# Editing an antibody Fv against a YolD-like family protein

Target, a YolD-like family protein from the Terrabacteria group: MSRGMKKFLPFASLKEQALFLAEMQQQKKRVEKPTLSEDQCAEINRVLSEYTGETVLIYYYNRGFIKTHQAKIKKIDTLYKRLVFTDLTVSFTNLLHIEII

Starting antibody: VH: DVQLQESGPSLVKPSQTLSLTCSVTGDSISFKRWSWIRKFPGNRLEYMGYVLYYGITLYNPSLKSRISITRDTSKNQYYLDLNSVTTEDTATYYCANLNRGYWGQGTLVTVSA VL: DIVLTQSPATLSVTPGNSVSLSCRASQSVEDLLHWYQQKSHESPRLLIKAADKLMSGIPSRFSGSGSGTDFTLSINSVETEDFGMYFCQQSFALPYTFGGGTKLEIK

Modelled complex:
């Protein structure tokens, strides 16, 4: 088992959960990129504006799949509109969820 | 103030599906992760899983394909379905938002013939 | 799964004295270790988030410390309302896991 669900998944740790990752078996069916509501965007912006170095949990869209990552943010790059982690960079347009954990 | 309340049957027969509802007041369920946790006799707590928007769910592998967590934002409720239960599923079930520390009062579900 | 081992299993204390409860993780959970109190017939109450962050509304006599694998919940000058079960919980890796609990009881 690696990753997956009736979605999903089991995983990596949340730092690596994702692994759960998994897979190789099973690329699940691709999904269309979700459209965020204004309220969802406002919540994401609020979390980013309040960030002071805590570990976050994110969900993001990547090439047909919704993925998750858990780590401290190295840089909130407002110029290029992305979150930079140690081994991952996520464009704001692909960020679906963030919460400080 | 945010309140969570579990509801559902207190007695379920083996092989049936355990179904519970969590009703949330004082906050919207729309943008947060909402979890189910259970406490077995003997005080052992087990994390069962959570639900988020877009059908995003995460389940404890120990429950495998038996568990389903769903939500209905129009009713501000989310749900637990646990299939094919046995007496080992007897526990107090809690709904919770772990990140904010909100827990329901808990509901004891006994699985017995 | 990450195993959290709490010790002692039971801790008897006279009100007014201070105590420390231990939680040890089977592997590093960084600072993603949380503490809960559960009194008889009540739901769990989050006391400390992320090892040392005291939750709003929790008395300042509670504090947390530690990182990695070894964590401590301290209660300075225990009050009668503090008796009950205490659990640690990690959110570093799925599945999230809880410790077995420490029962704090009156001596």
């Amino acid at each position: 088992m690696s990753r997956g669900m009736k979605k999903f998944l089991p995983f990596a740790s949340l730092k690596e959960q994702a692994l759960f990752l998994a897979e190789m078996q099973q690329q699940k069916k691709r999904v269309e990129k979700p459209t965020l509501s204004e309220d969802q965007c406002a919540e994401i912006n609020r979390v980013l504006s309040e960030y002071t170095g805590e570990t976050v949990l994110i969900y993001y869209y990547n090439r047909g799949f919704i993925k998750t990552h858990q780590a401290k943010i190295k840089k909130i790059d407002t110029l290029y509109k992305r979150l930079v982690f140690t081994d991952l960079t996520v464009s704001f347009t692909n960020l679906l969820h963030i919460e400080i954990i | 103030d945010v309140q969570l309340q579990e509801s559902g049957p207190s007695l379920v027969k083996p092989s049936q599906t355990l179904s519970l509802t969590c009703s949330v007041t004082g906050d919207s369920i729309s943008f947060k992760r909402w979890s189910w946790i259970r406490k077995f006799p003997g005080n052992r707590l087990e994390y069962m899983g959570y639900v988020l928007y877009y059908g995003i769910t995460l389940y404890n592998p120990s429950l495998k394909s038996r568990i389903s967590i769903t939500r209905d934002t129009s009713k501000n409720q989310y749900y637990l379905d646990l299939n094919s239960v046995t007496t080992e599923d007897t526990a107090t079930y809690y709904c919770a938002n772990l990140n904010r520390g909100y827990w329901g009062q808990g509901t004891l579900v006994t699985v017995s013939a | 799964d990450i195993v959290l081992t709490q010790s002692p299993a039971t801790l008897s204390v006279t009100p007014g004295n201070s105590v420390s409860l231990s939680c040890r993780a089977s592997q590093s959970v960084e600072d993603l270790l949380h503490w809960y109190q559960q009194k008889s017939h009540e739901s769990p109450r989050l006391l400390i988030k992320a090892a040392d962050k005291l939750m709003s509304g929790i008395p300042s006599r509670f504090s947390g410390s530690g990182s990695g694998t070894d964590f401590t919940l301290s209660i300075n000058s225990v009050e009668t309302e503090d008796f009950g079960m205490y659990f640690c919980q990690q959110s570093f890796a799925l599945p999230y896991t809880f410790g077995g609990g420490t029962k704090l009881e009156i001596k």

The site centred on target strands bearing Leu57, Tyr59 and the stretch from Leu96 to Ile100, flanked by a loop (Pro34 to Leu36) and a helix carrying Asp39 and Gln40. The heavy chain covered most of this surface, while the light chain met Thr55, Gln70 and Ile101.

Antibody residues are marked heavy or light, and unmarked residues are the target's. Numbering is sequential along each chain. All structures and binding outcomes here were predicted, and none was measured.

## Light tyrosine 96 to phenylalanine

Changing light tyrosine 96 to phenylalanine, in CDR-L3, had a strongly negative predicted effect. The mutant could not be placed reliably on the target. Since the tyrosine had made no steady target contact, the contacts did not explain why its hydroxyl mattered.

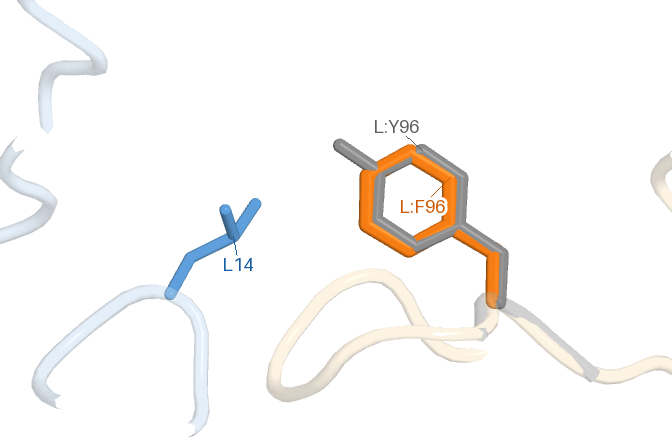
Light tyrosine 96 (gray) to phenylalanine (orange), overlaid on the earlier pose, with target Leu14 (blue). Each close-up shows one of several predicted models, with close polar atoms joined by dashes; the text goes by what most predictions agree on, which may be fewer bonds.

## Heavy tyrosine 59 to phenylalanine

For heavy tyrosine 59 to phenylalanine, the predicted effect was neutral. Neither ring at this CDR-H2 position engaged the target steadily, and the baseline, the best design so far, stayed unchanged.

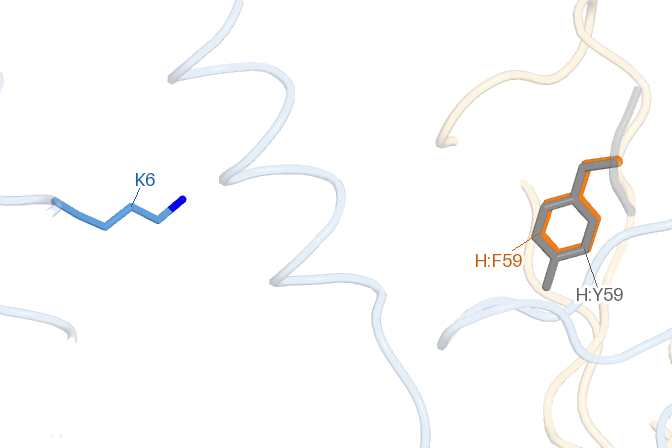
Heavy tyrosine 59 to phenylalanine, with target Lys6.

## Heavy arginine 33 to lysine

Heavy arginine 33 to lysine, in CDR-H1, was strongly negative in the prediction. The arginine had lain against Leu57 and formed a salt bridge with Glu99, whereas the mutant found no convincing pose. Positive charge alone apparently could not replace arginine's reach and broad, hydrogen-bonding guanidinium group.

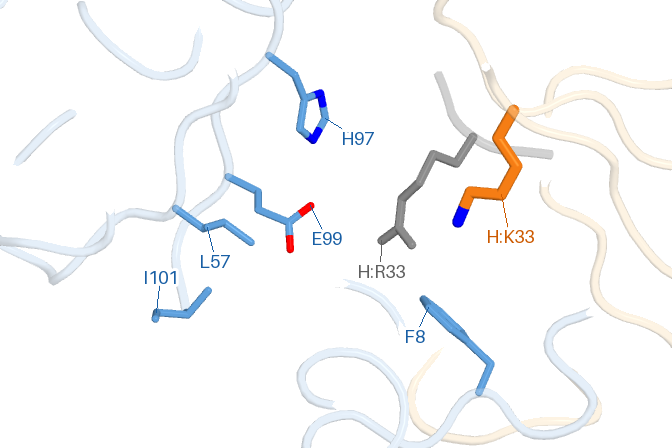
Heavy arginine 33 to lysine, with target Leu57, His97 and Glu99.

## Heavy arginine 33 to histidine, light lysine 49 to leucine

Together, heavy arginine 33 to histidine and light lysine 49 to leucine had a large negative predicted effect. No reliable pose remained. Histidine, short and mostly uncharged, was probably a poor partner for Glu99, but the framework lysine had rested on Ile101, so either edit could have contributed.

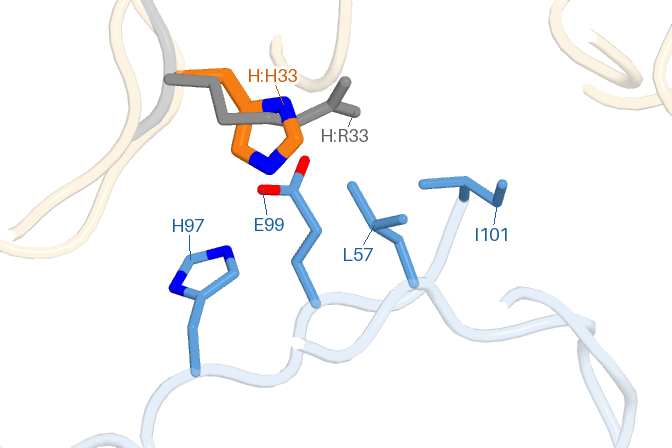
Heavy arginine 33 to histidine, overlaid on the earlier pose, with target Leu57 and Glu99.

## Heavy arginine 33 to phenylalanine

The prediction for heavy arginine 33 to phenylalanine was strongly negative, and the mutant's placement was uncertain. An aromatic ring might have covered Leu57, but it offered Glu99 neither a charge nor a hydrogen bond.

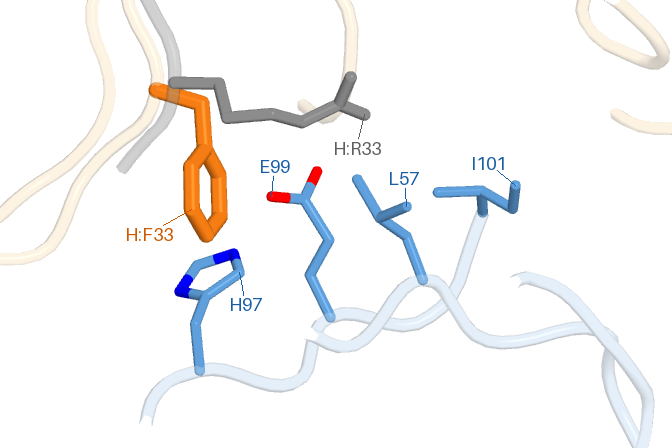
Heavy arginine 33 to phenylalanine, overlaid on the earlier pose, with target Leu57 and Glu99.

## Light leucine 32 to phenylalanine

A sharply negative predicted effect followed light leucine 32 to phenylalanine. This CDR-L1 leucine had nestled against Thr55 and Ile101. The mutant had no dependable pose, perhaps because the larger, rigid ring did not fit there.

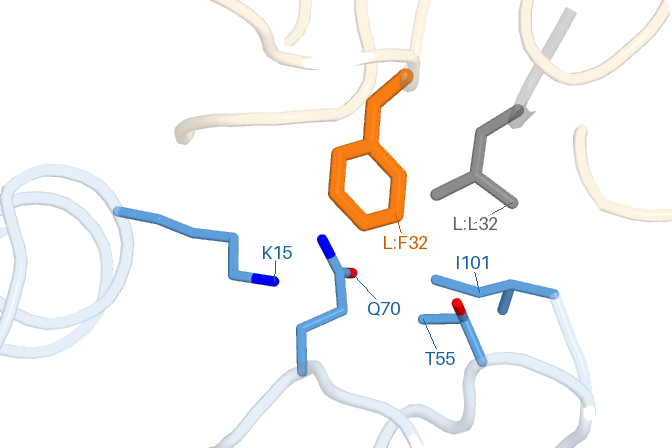
Light leucine 32 to phenylalanine, with target Thr55, Gln70 and Ile101.

## Heavy tyrosine 54 to phenylalanine

Heavy tyrosine 54 to phenylalanine, in CDR-H2, had a positive predicted effect and became the baseline. Removing the hydroxyl cost hydrogen bonds to Gln40 and the Thr35 backbone. However, the ring stayed against Pro34 and Leu36 and now reached Leu96, while heavy Tyr53 gained a hydrogen bond to His97. Fuller contact with this nonpolar patch may have outweighed the lost bonds.

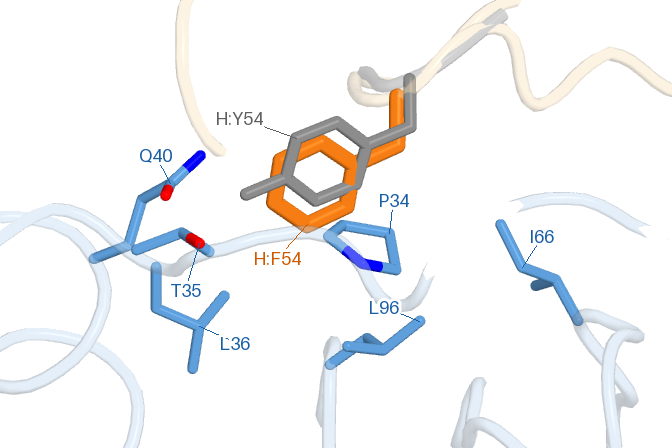
Heavy tyrosine 54 to phenylalanine, with target Pro34, Thr35, Leu36, Gln40 and Leu96.

## Heavy tyrosine 53 to aspartate, heavy asparagine 99 to serine

Pairing heavy tyrosine 53 to aspartate with heavy asparagine 99 to serine gave a positive predicted effect, and both edits were carried forward. Heavy Tyr53 had packed against and hydrogen-bonded to Leu96 and His97, whereas the aspartate only grazed Gln40. In CDR-H3, the serine kept a hydrogen bond to Glu99 but gave up Ile101 and the Ile100 backbone.

Light Lys49 now bonded to that backbone, and heavy Arg100 formed a salt bridge with Glu43. The smaller side chains may have let these residues settle closer, though neither edit could be credited alone.

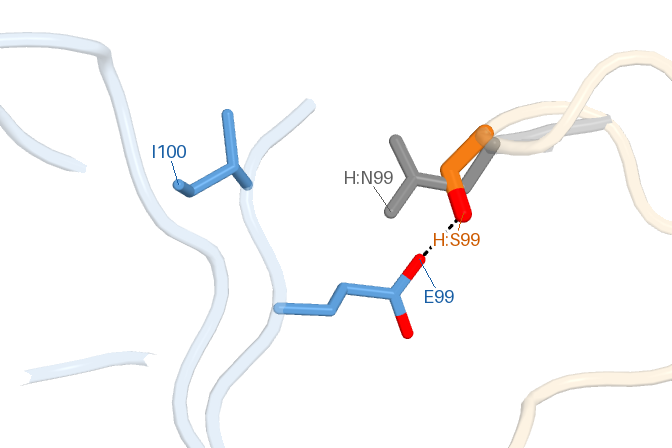
Heavy asparagine 99 to serine, with the earlier binder overlaid on the new pose beside target Glu99 and Ile100.

## Light aspartate 52 to serine

Light aspartate 52 to serine was neutral in the prediction and was not kept. This CDR-L2 position had no lasting target contact with either side chain.

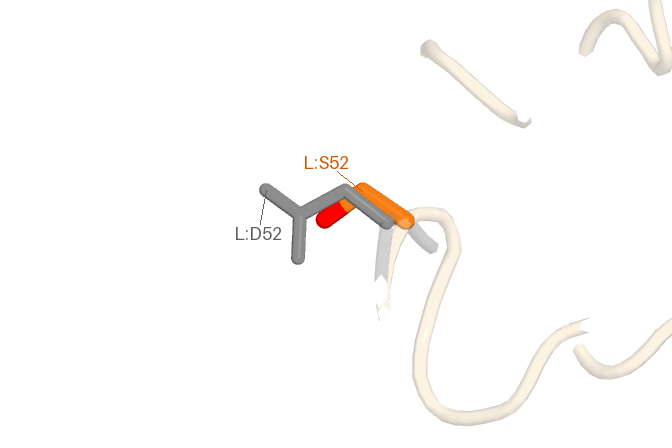
Light aspartate 52 to serine, with no target residue near enough to draw.

## Heavy arginine 33 to asparagine

With heavy arginine 33 to asparagine, the predicted effect was strongly negative. No trustworthy pose emerged. Presumably the short, neutral amide could reproduce neither the packing on Leu57 nor the salt bridge to Glu99.

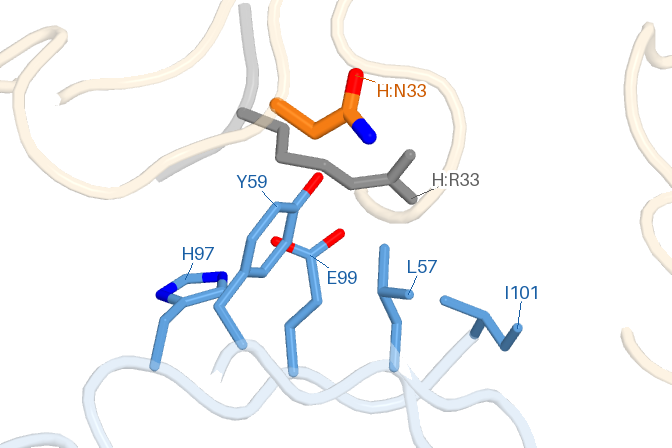
Heavy arginine 33 to asparagine, with target Leu57, His97 and Glu99.

## Heavy serine 99 to glycine, light leucine 94 to aspartate

Combining heavy serine 99 to glycine with light leucine 94 to aspartate had a negligible predicted effect, and the baseline stood. The serine's hydrogen bond to Glu99 disappeared, as did the leucine's faint contact with Ala18. Neither seemed essential, unless the edits offset each other.

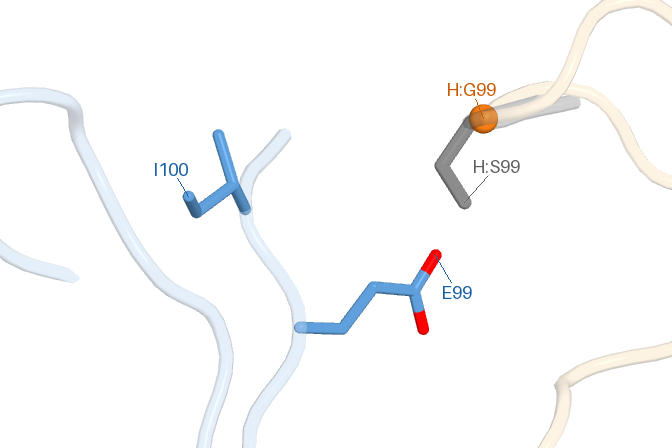
Heavy serine 99 to glycine, with target Glu99 and Ile100.

## Heavy phenylalanine 54 to lysine

The predicted effect of heavy phenylalanine 54 to lysine was strongly negative. The ring had lain against Pro34, Leu36, Gln40 and Leu96, but lysine held none of them, probably because its charge suited the largely nonpolar patch poorly. Other contacts also rearranged, with heavy Phe31 leaving Asp39.

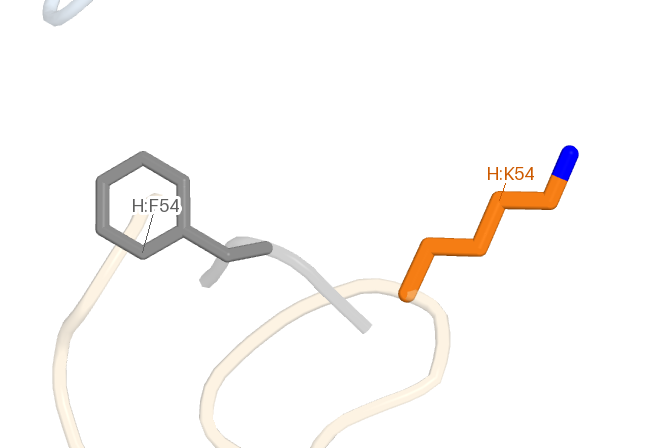
Heavy phenylalanine 54 to lysine, with the earlier binder overlaid on the new pose and no target residue near enough to draw.

## Heavy phenylalanine 54 to tyrosine

Returning heavy phenylalanine 54 to tyrosine had a neutral predicted effect, so phenylalanine stayed. Tyrosine lost Leu36 but kept the other packing contacts and hydrogen-bonded to Gln40 and the Leu96 backbone. Phenylalanine's earlier advantage thus appeared to depend on context, since heavy positions 53 and 99 had changed in between.

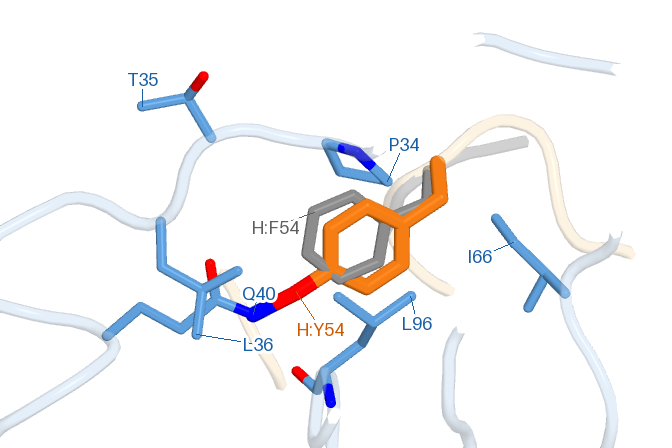
Heavy phenylalanine 54 to tyrosine, with target Pro34, Leu36, Gln40 and Leu96.

## Light leucine 32 to methionine

Light leucine 32 to methionine came out negative in the prediction. Methionine still met Thr55 and Ile101, and heavy Asp53 gained a hydrogen bond to Gln40, so the contacts left the decline unexplained. Leucine's compact, branched shape may simply have fitted better.

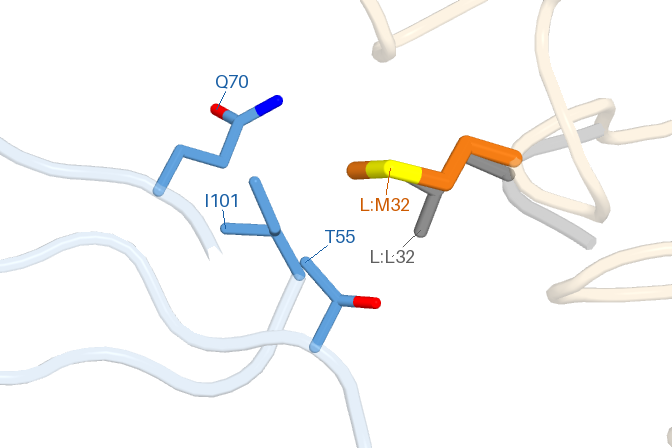
Light leucine 32 to methionine, with target Thr55, Gln70 and Ile101.

## Heavy isoleucine 56 to serine, heavy leucine 58 to alanine

The joint predicted effect of heavy isoleucine 56 to serine and heavy leucine 58 to alanine was negative. Serine only brushed Tyr59 and Ile66, where isoleucine had packed, and alanine lost leucine's contact with Ala22. Reduced hydrophobic coverage by CDR-H2 was the likely cost, though each edit's share was unknown.

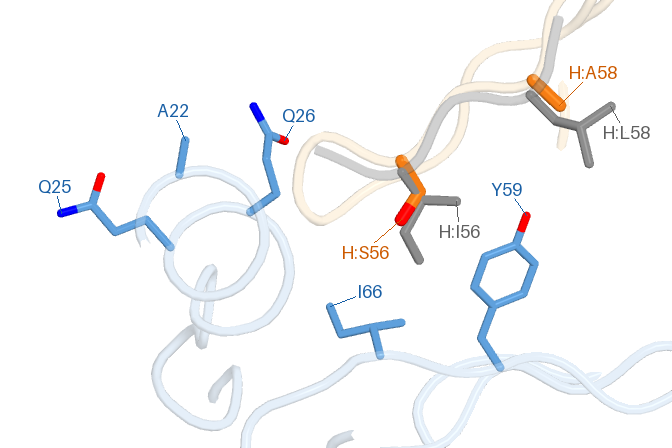
Heavy isoleucine 56 to serine and heavy leucine 58 to alanine, with target Ala22, Tyr59 and Ile66.

## Heavy phenylalanine 31 to serine, heavy leucine 52 to threonine

Changing heavy phenylalanine 31 to serine alongside heavy leucine 52 to threonine had a negative predicted effect. The pose shifted: serine met Asp39 and Glu43 where the ring had met Asp39 and Gln40, and threonine kept Tyr59 but lost His97. Heavy Phe54 also left Gln40. New polar links, including heavy Ser28 to Asp39 and heavy Lys32 to Glu43, apparently did not compensate.

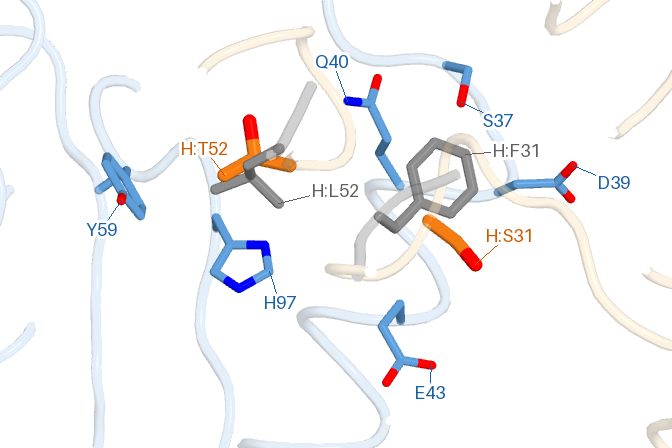
Heavy phenylalanine 31 to serine and heavy leucine 52 to threonine, with target Asp39, Gln40, Glu43, Tyr59 and His97.

## Heavy phenylalanine 31 to glycine

For heavy phenylalanine 31 to glycine, the predicted effect was positive, and the mutant became the baseline. The ring's packing on Asp39 and Gln40 gave way to a backbone hydrogen bond with His97. Heavy Ser28 bonded to Asp39 and heavy Lys32 formed a salt bridge with Glu43, although light Ser91 lost its backbone bond to Gln70.

Removing the ring plausibly let CDR-H1 present polar groups to the acidic helix. Similar contacts had appeared in mutants that fared worse, so they probably helped only while the surrounding packing survived.

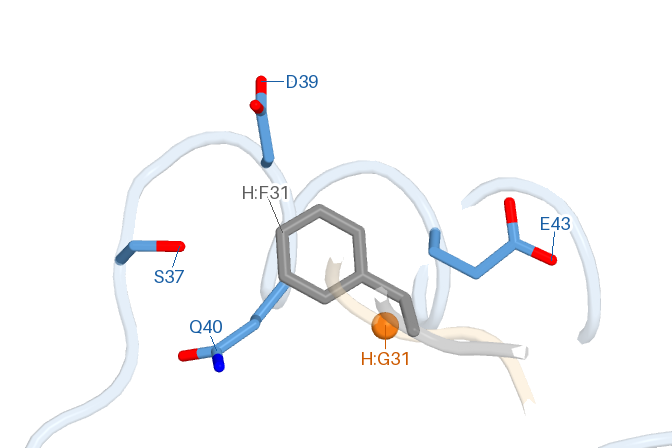
Heavy phenylalanine 31 to glycine, with target Asp39, Gln40 and Glu43.

## Heavy arginine 100 to asparagine

Heavy arginine 100 to asparagine had essentially no predicted effect and was not adopted. The salt bridge to Glu43 vanished, but so did a close approach to the like-charged Arg46, and light Ser91 gained a bond to the Ile101 backbone. These changes may have cancelled out.

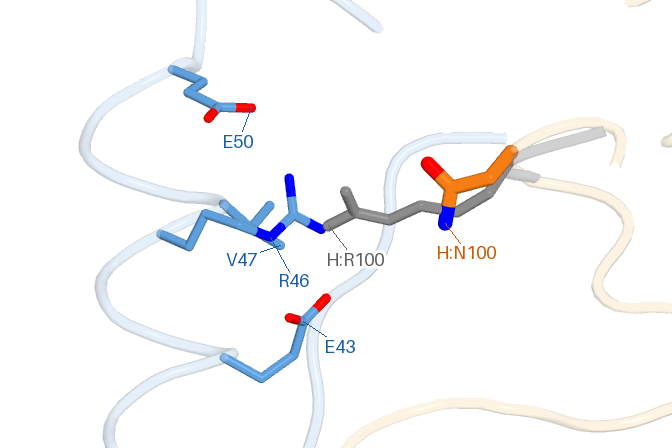
Heavy arginine 100 to asparagine, with target Glu43 and Arg46.

## The final design and what the target favored

The best design carried four heavy-chain edits: phenylalanine 31 to glycine, tyrosine 53 to aspartate, tyrosine 54 to phenylalanine and asparagine 99 to serine. Relative to the start, their predicted effect was strongly positive, and the interface was modelled with confidence.

Final antibody: VH: DVQLQESGPSLVKPSQTLSLTCSVTGDSISGKRWSWIRKFPGNRLEYMGYVLDFGITLYNPSLKSRISITRDTSKNQYYLDLNSVTTEDTATYYCANLSRGYWGQGTLVTVSA VL: DIVLTQSPATLSVTPGNSVSLSCRASQSVEDLLHWYQQKSHESPRLLIKAADKLMSGIPSRFSGSGSGTDFTLSINSVETEDFGMYFCQQSFALPYTFGGGTKLEIK

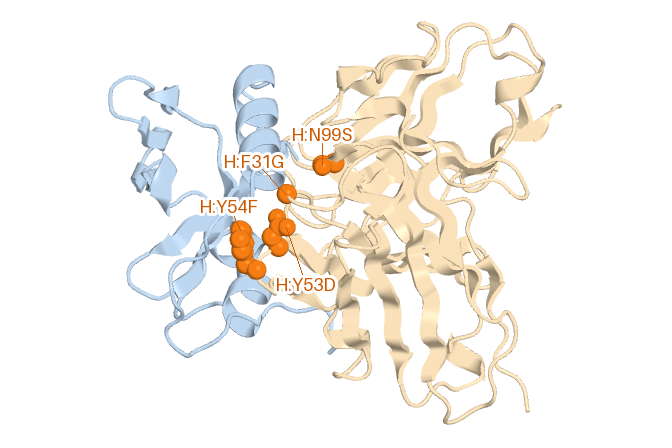
The final complex, with the target pale blue, the antibody pale orange and side chains that differ from the start as orange spheres.

The predictions favored three anchors: arginine at heavy 33 against Leu57 and Glu99, an aromatic ring at heavy 54 on the patch around Pro34 and Leu96, and leucine at light 32 against Thr55 and Ile101. They also favored glycine at heavy 31, with polar neighbours facing Asp39 and Glu43. On the evidence of paired edits only, they preferred aliphatic bulk at heavy 52, 56 and 58, and aspartate at heavy 53 with a small residue at heavy 99.

Heavy 59, heavy 100 and light 52 tolerated the substitutions tried. The predictions disfavored replacing heavy Arg33 even with lysine, putting lysine at heavy 54, exchanging light Leu32 for a longer or bulkier side chain, and removing the hydroxyl of light Tyr96, despite its lack of steady target contact.